Tuning a minibinder against a Bacteroidota cytoplasmic protein

The surface this binder covers belongs to a cytoplasmic protein from a Bacteroidota bacterium, possibly a single domain of it. It consists mostly of loops, with some helix and strand. It takes in a methionine-rich stretch at the start of the chain, several aromatic and branched hydrophobic side chains, and both positive and negative charges.

The target sequence: MMMAVPECFKRKCIHYLGVIQPDGTEQTETVACKAFPAGIPSEIAYGMNKHKKRLLNQENDIVYERI

The starting minibinder, 82 residues long: SLDFLKDLSGKSAEEVVDAIKRFLELAGQLDKEIIETFEKMAKSEEGAKYIKELAKEISKSKSKLKIFGKIHRYYAVLKRLQ

Computed backbone of the complex, before any changes:
Amino acid sequence: MMMAVPECFKRKCIHYLGVIQPDGTEQTETVACKAFPAGIPSEIAYGMNKHKKRLLNQENDIVYERI
Amino acid sequence: SLDFLKDLSGKSAEEVVDAIKRFLELAGQLDKEIIETFEKMAKSEEGAKYIKELAKEISKSKSKLKIFGKIHRYYAVLKRLQ
């Protein structure tokens, strides 16, 4: 079943990339952004974290930036 | 359903924007800034080119979530060109 549209889209974050399919199928669909190219943490994509600060375990400095 | 998104090839840029607006309305995600940008850029040669590229991408998409991502990416491009 399709997941809800992520908050990253609603916030108009320029770094939001949309859906990725690591194996080329819908079975591996996840939402990604430049900060999290392998998958956006659910607290950011679907929760209350607006990603104005990097997460503790985040490997880059990319955070929310409005289009 | 979303069959109106499958037949966008050959449509004018303005017709594509109307389809995008309808999709966002049905999904509860209608956004004034996004639509105004698409409507404005549909009237320019360069904007219309990107909107027709988006139409092709939407026509190939099997998932609503992919369509949102494509609209998002093209909105960012068009906003920058504006």

At the outset, the binder's fourth helix lies across target residues including F9, Y16, V19 and I67, while its second helix and the preceding loop meet target K12. Each candidate makes one swap in the template, meaning the best design so far. All structures and outcomes here are computed from a structural model, so they are plausible but untested by experiment.

Q: The first candidate is K66->A. Binder K66, in the fourth helix, rests against target V19. What does the swap do to predicted affinity?

A: It raises it, and this candidate becomes the template. Alanine only grazes V19, but binder S63 gains a hydrogen bond to target E29, and binder L65 now reaches target M3 and P6. Removing the long lysine may let its neighbours settle closer.

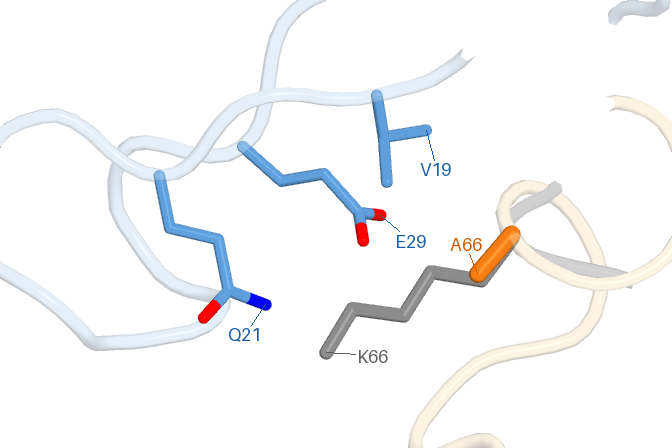
K66->A near target V19, Q21 and E29, with the old side chain in gray, the new one in orange and target residues in blue. Here and below, any dashes link polar atoms that lie close in one sampled model; the description keeps to bonds found in a majority of the models.

Q: Binder F68, also in the fourth helix, sits against target M3, V5 and F9. Does F68->Y strengthen the binder's modelled hold on the target?

A: No, predicted binding gets far weaker. Tyrosine keeps V5 and F9, but both it and binder L65 lose target M3. Its added hydroxyl is probably a poor fit among these nonpolar side chains.

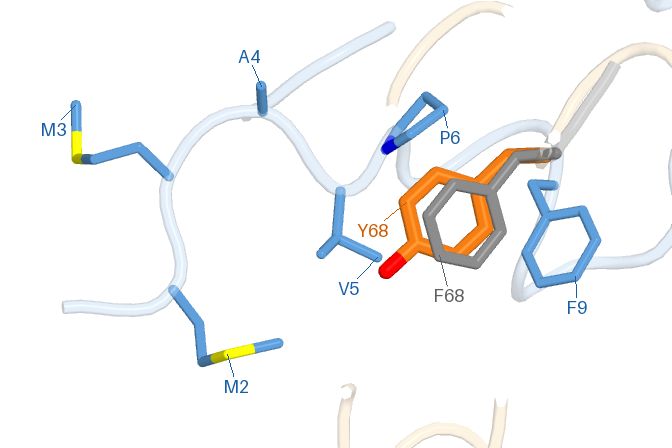
F68->Y among target M3, V5, P6 and F9.

Q: Binder D31, in the loop before the second helix, forms a salt bridge with target K12. Evaluate D31->Y: is the predicted binder better, worse or equivalent?

A: Much worse. The model can no longer place the binder on the target with confidence, so there are no reliable new contacts to read. Trading a small acid for a neutral ring probably deprives the target's lysine of an important partner.

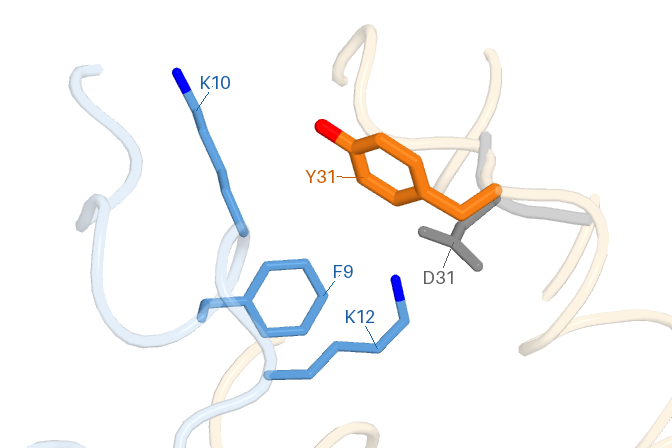
D31->Y laid onto the template's pose, beside target F9, K10 and K12.

Q: Binder L26, in the first helix, shares a backbone-to-backbone hydrogen bond with target M1. Is L26->M expected to enhance or reduce affinity?

A: It is expected to do neither, and the template keeps leucine. Methionine makes no consistent contact with the target, which suggests that the hydrogen bond contributes little.

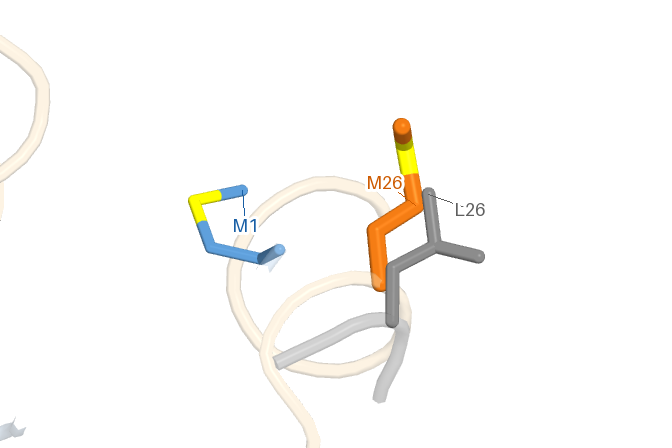
L26->M near target M1.

Q: Binder L2, in the opening loop, leans on target M1. Does L2->M weaken or strengthen predicted binding?

A: Neither; it is steady, and the swap is not kept. Methionine lies against M1 too, so one hydrophobic side chain seems to stand in for the other.

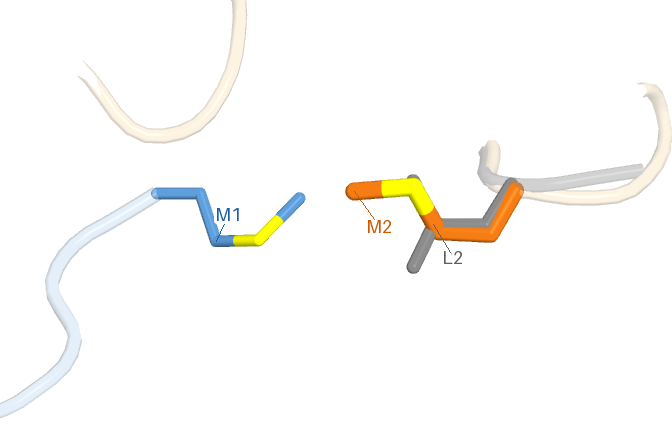
L2->M beside target M1.

Q: L2->V replaces that same leucine, which touches target M1, with a shorter side chain. Is this harmful or helpful in the model?

A: Neither, apparently, so leucine stays. Valine hardly reaches M1, implying that this contact between the two chain ends is worth little.

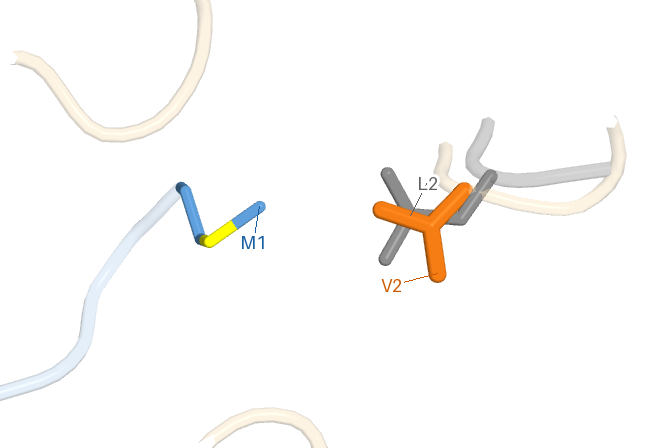
L2->V beside target M1.

Q: Binder L65, early in the fourth helix, nestles among target M3, P6, V19 and V31. What does L65->T do to computed affinity?

A: It lowers it sharply. Threonine retains only V19, and binder F68 loses target M3, although binder Q29 picks up target K10. A shorter, more polar side chain probably cannot fill this hydrophobic patch.

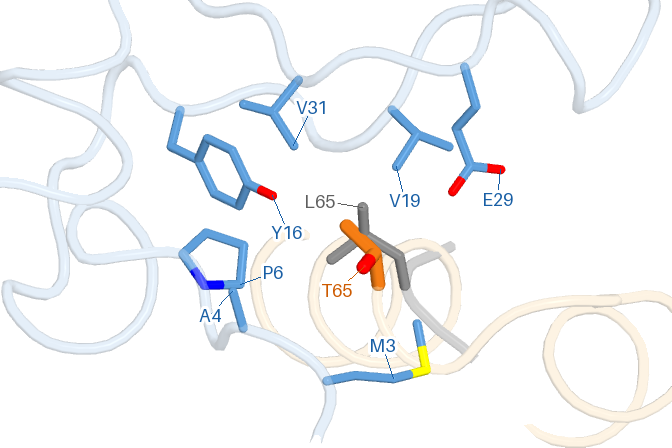
L65->T with target residues including M3, P6, V19 and V31.

Q: Binder H72, in the fourth helix, is surrounded by target F9, K12, Y16 and I67, and hydrogen-bonds to the backbone of target C13. Does H72->V strengthen the predicted grip?

A: No, modelled binding gets much weaker. No trustworthy arrangement of the complex emerges. Valine may be too short to span this site, and its branching next to the backbone suits a helix poorly.

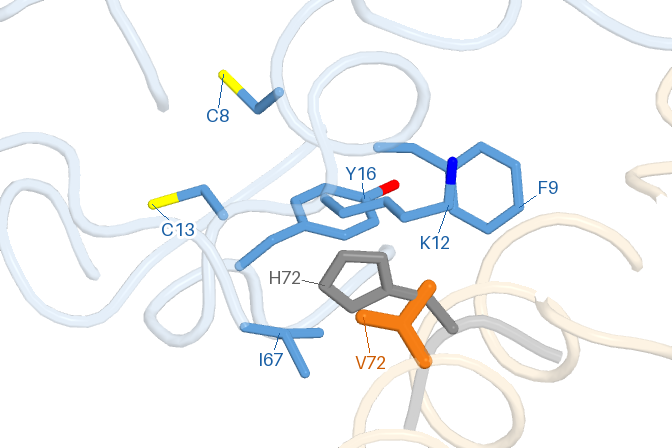
H72->V among target F9, K12, C13, Y16 and I67.

Q: H72->L changes the same histidine, with its packing against target F9, K12, Y16 and I67 and its bond to C13. Does the model make this a better, worse or equivalent binder?

A: A better one, and it becomes the template. Leucine gives up the hydrogen bond but keeps those packing partners. Binder Q29 gains contact with target K10, and binder K79 a hydrogen bond to the backbone of target I67, while binder L65 loses target P6. Set beside valine, this suggests that filling the site matters more than the bond to C13, and that leucine has the reach and shape to do it.

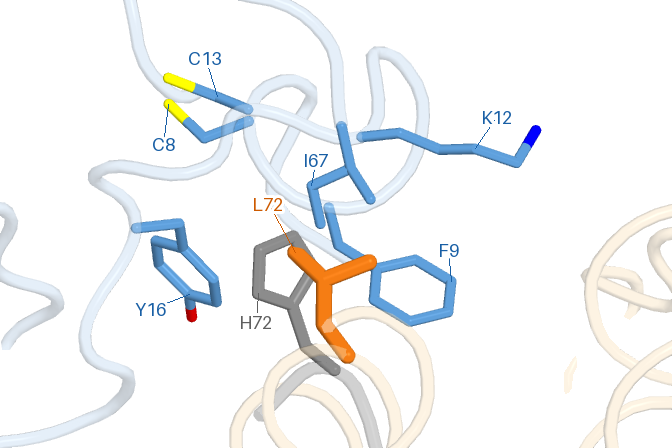
H72->L among target F9, K12, C13, Y16 and I67.

Q: Binder K64, at the start of the fourth helix, lies against target M3. Is K64->W expected to be affinity-enhancing or affinity-reducing?

A: It is expected to be reducing. Tryptophan touches target M3 and V5, and binder L65 regains target P6, but binder L2 and F23 both lose target M1. The bulky ring may shift the start of the target chain, costing more than its added packing earns.

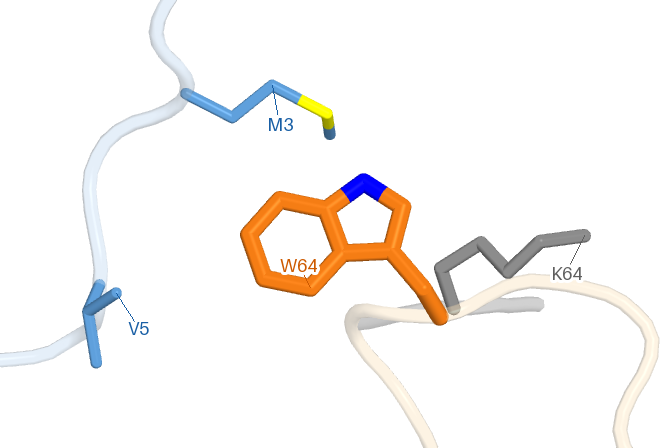
K64->W next to target M3 and V5.

Q: Binder S63, in the loop leading into the fourth helix, hydrogen-bonds to target E29. Does S63->G weaken or strengthen modelled binding?

A: It weakens it. Glycine has no hydroxyl to offer E29 and merely brushes target E26. The missing bond is a likely cause, and a floppier loop may add to the cost.

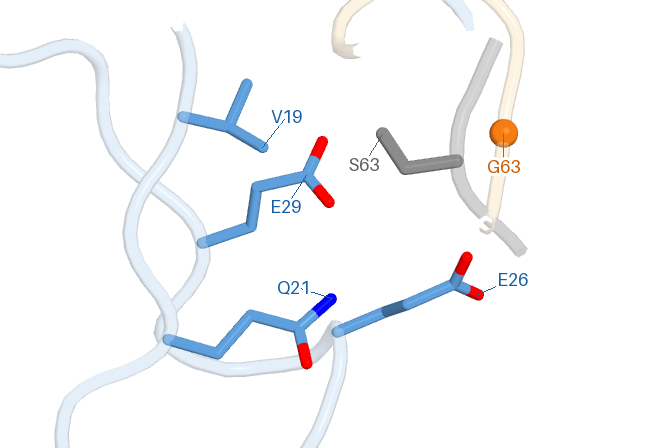
S63->G near target V19, Q21, E26 and E29.

Q: K64->A trims the binder lysine that lies against target M3. Is it harmful or helpful to predicted binding?

A: Harmful, apparently. Alanine still touches M3 and binder L65 regains target P6, so the contacts do not explain the drop. Since both a larger and a smaller residue do worse, lysine's charge or flexibility may matter.

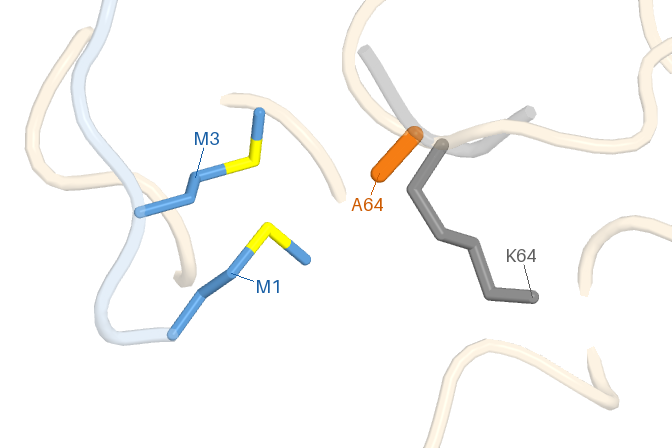
K64->A next to target M1 and M3.

Q: Binder E33, in the second helix, forms salt bridges with target K12 and R66. What does E33->P do to the binder's expected affinity?

A: It lowers it greatly, and the binder's position on the target becomes uncertain. Proline removes the negative charge and also constrains the backbone. Either could be responsible, and this candidate cannot separate them.

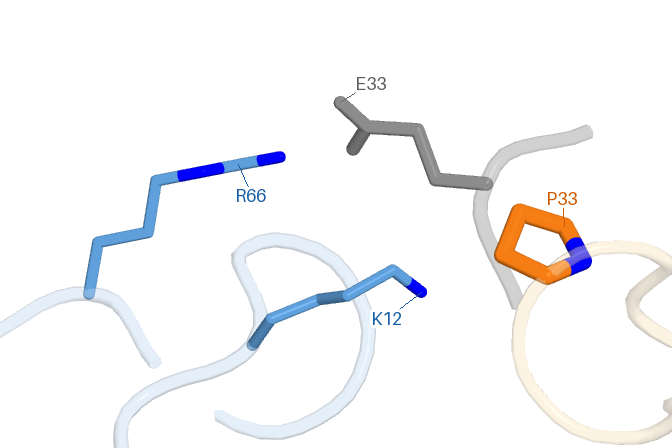
E33->P with target K12 and R66.

Q: Binder R73, in the fourth helix, hydrogen-bonds to the target backbone at C13, I14 and Y16. Does R73->Y strengthen the computed hold?

A: No, predicted binding is far weaker. Tyrosine finds no lasting contact, binder L2 and F23 lose target M1, and binder K64 loses target M3. Arginine can donate hydrogen bonds to several backbone carbonyls at once, a role that tyrosine's rigid ring and lone hydroxyl probably cannot take over.

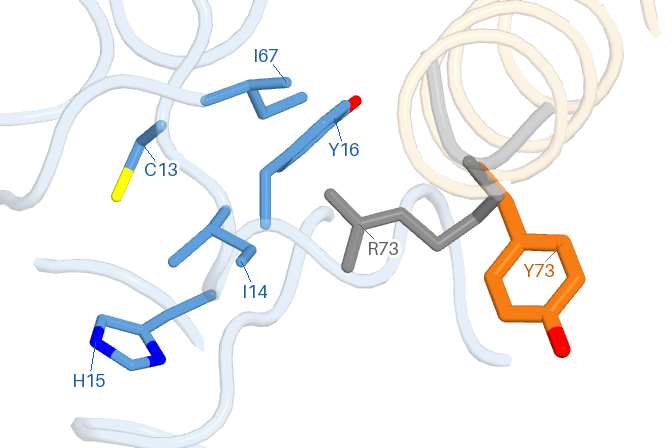
R73->Y alongside target C13, I14, H15, Y16 and I67.

Q: Binder K70 sits in the fourth helix and has no consistent contact with the target. Evaluate K70->V: is it predicted to be a better, worse or equivalent binder?

A: A better binder, and the swap joins the template. Valine does not engage the target either, but binder K62 now meets target Q21 and binder S63 meets target E26. The effect seems indirect, perhaps through a small shift in the loop before the helix.

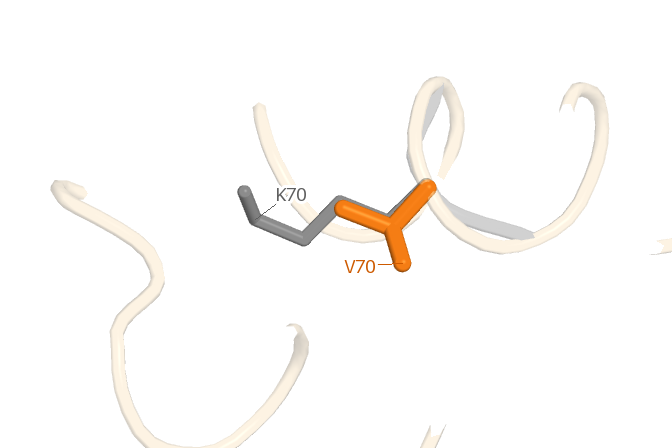
K70->V, with no target residue close enough to be drawn.

Q: In this template, binder L65 touches target M3, V19 and V31. Is L65->I expected to enhance or reduce affinity?

A: It is expected to reduce it, so leucine stays. Isoleucine keeps M3 and V19 but trades V31 for target P6, and binder E33 loses its packing against target K12. Like threonine, isoleucine branches next to the backbone and misses V31, which suggests that shape matters here as well as hydrophobicity.

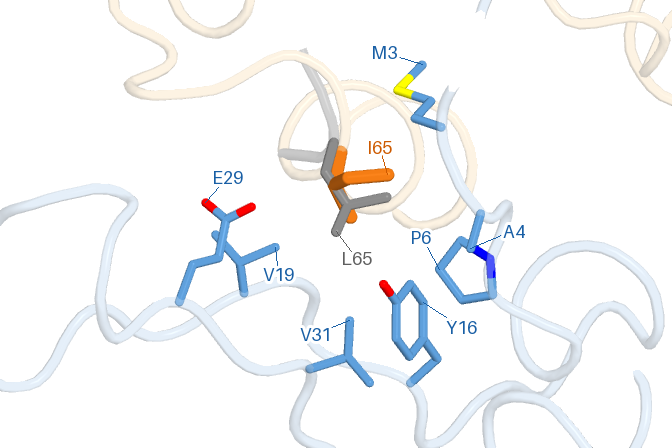
L65->I with target residues including M3, P6, V19 and V31.

The best design overall carries K66->A/K70->V/H72->L. It is predicted to bind far better than the starting design, and its interface is modelled with confidence.

Its sequence: SLDFLKDLSGKSAEEVVDAIKRFLELAGQLDKEIIETFEKMAKSEEGAKYIKELAKEISKSKSKLAIFGVILRYYAVLKRLQ

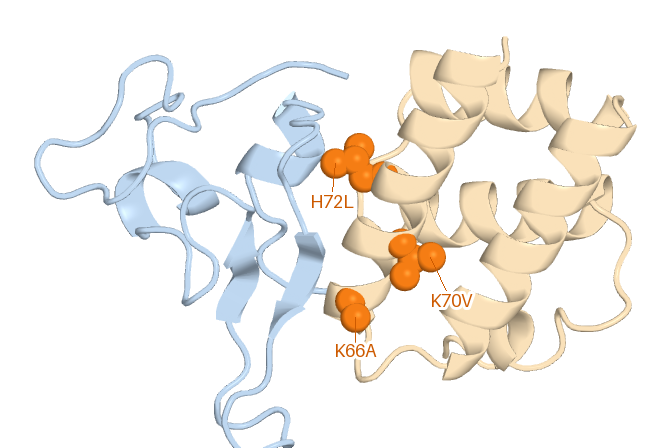
The whole final complex, with the target in pale blue, the binder in pale orange and the side chains that differ from the start as orange spheres.

Against this target, the predictions favor a fourth helix with a closely fitted hydrophobic face. That means leucine at binder position 65 against target M3, V19 and V31, phenylalanine at binder 68 against target M3, V5 and F9, and leucine at binder 72 among target F9, K12, Y16 and I67. Around that face, they favor keeping the polar anchors: binder D31 and E33 for the positive patch at target K12 and R66, binder R73 for the target backbone, and binder S63 for target E29. Alanine at binder 66 and valine at 70 both do better than lysine, apparently by helping nearby residues, whereas lysine is the best of those tried at 64. Binder positions 2 and 26 tolerate the conservative swaps tried but gain nothing from them.

The predictions disfavor side chains that branch next to the backbone at binder 65 and 72, an added hydroxyl at 68, tryptophan or alanine at 64, and swaps that strip the charge or hydrogen-bonding group from 31, 33, 63 or 73.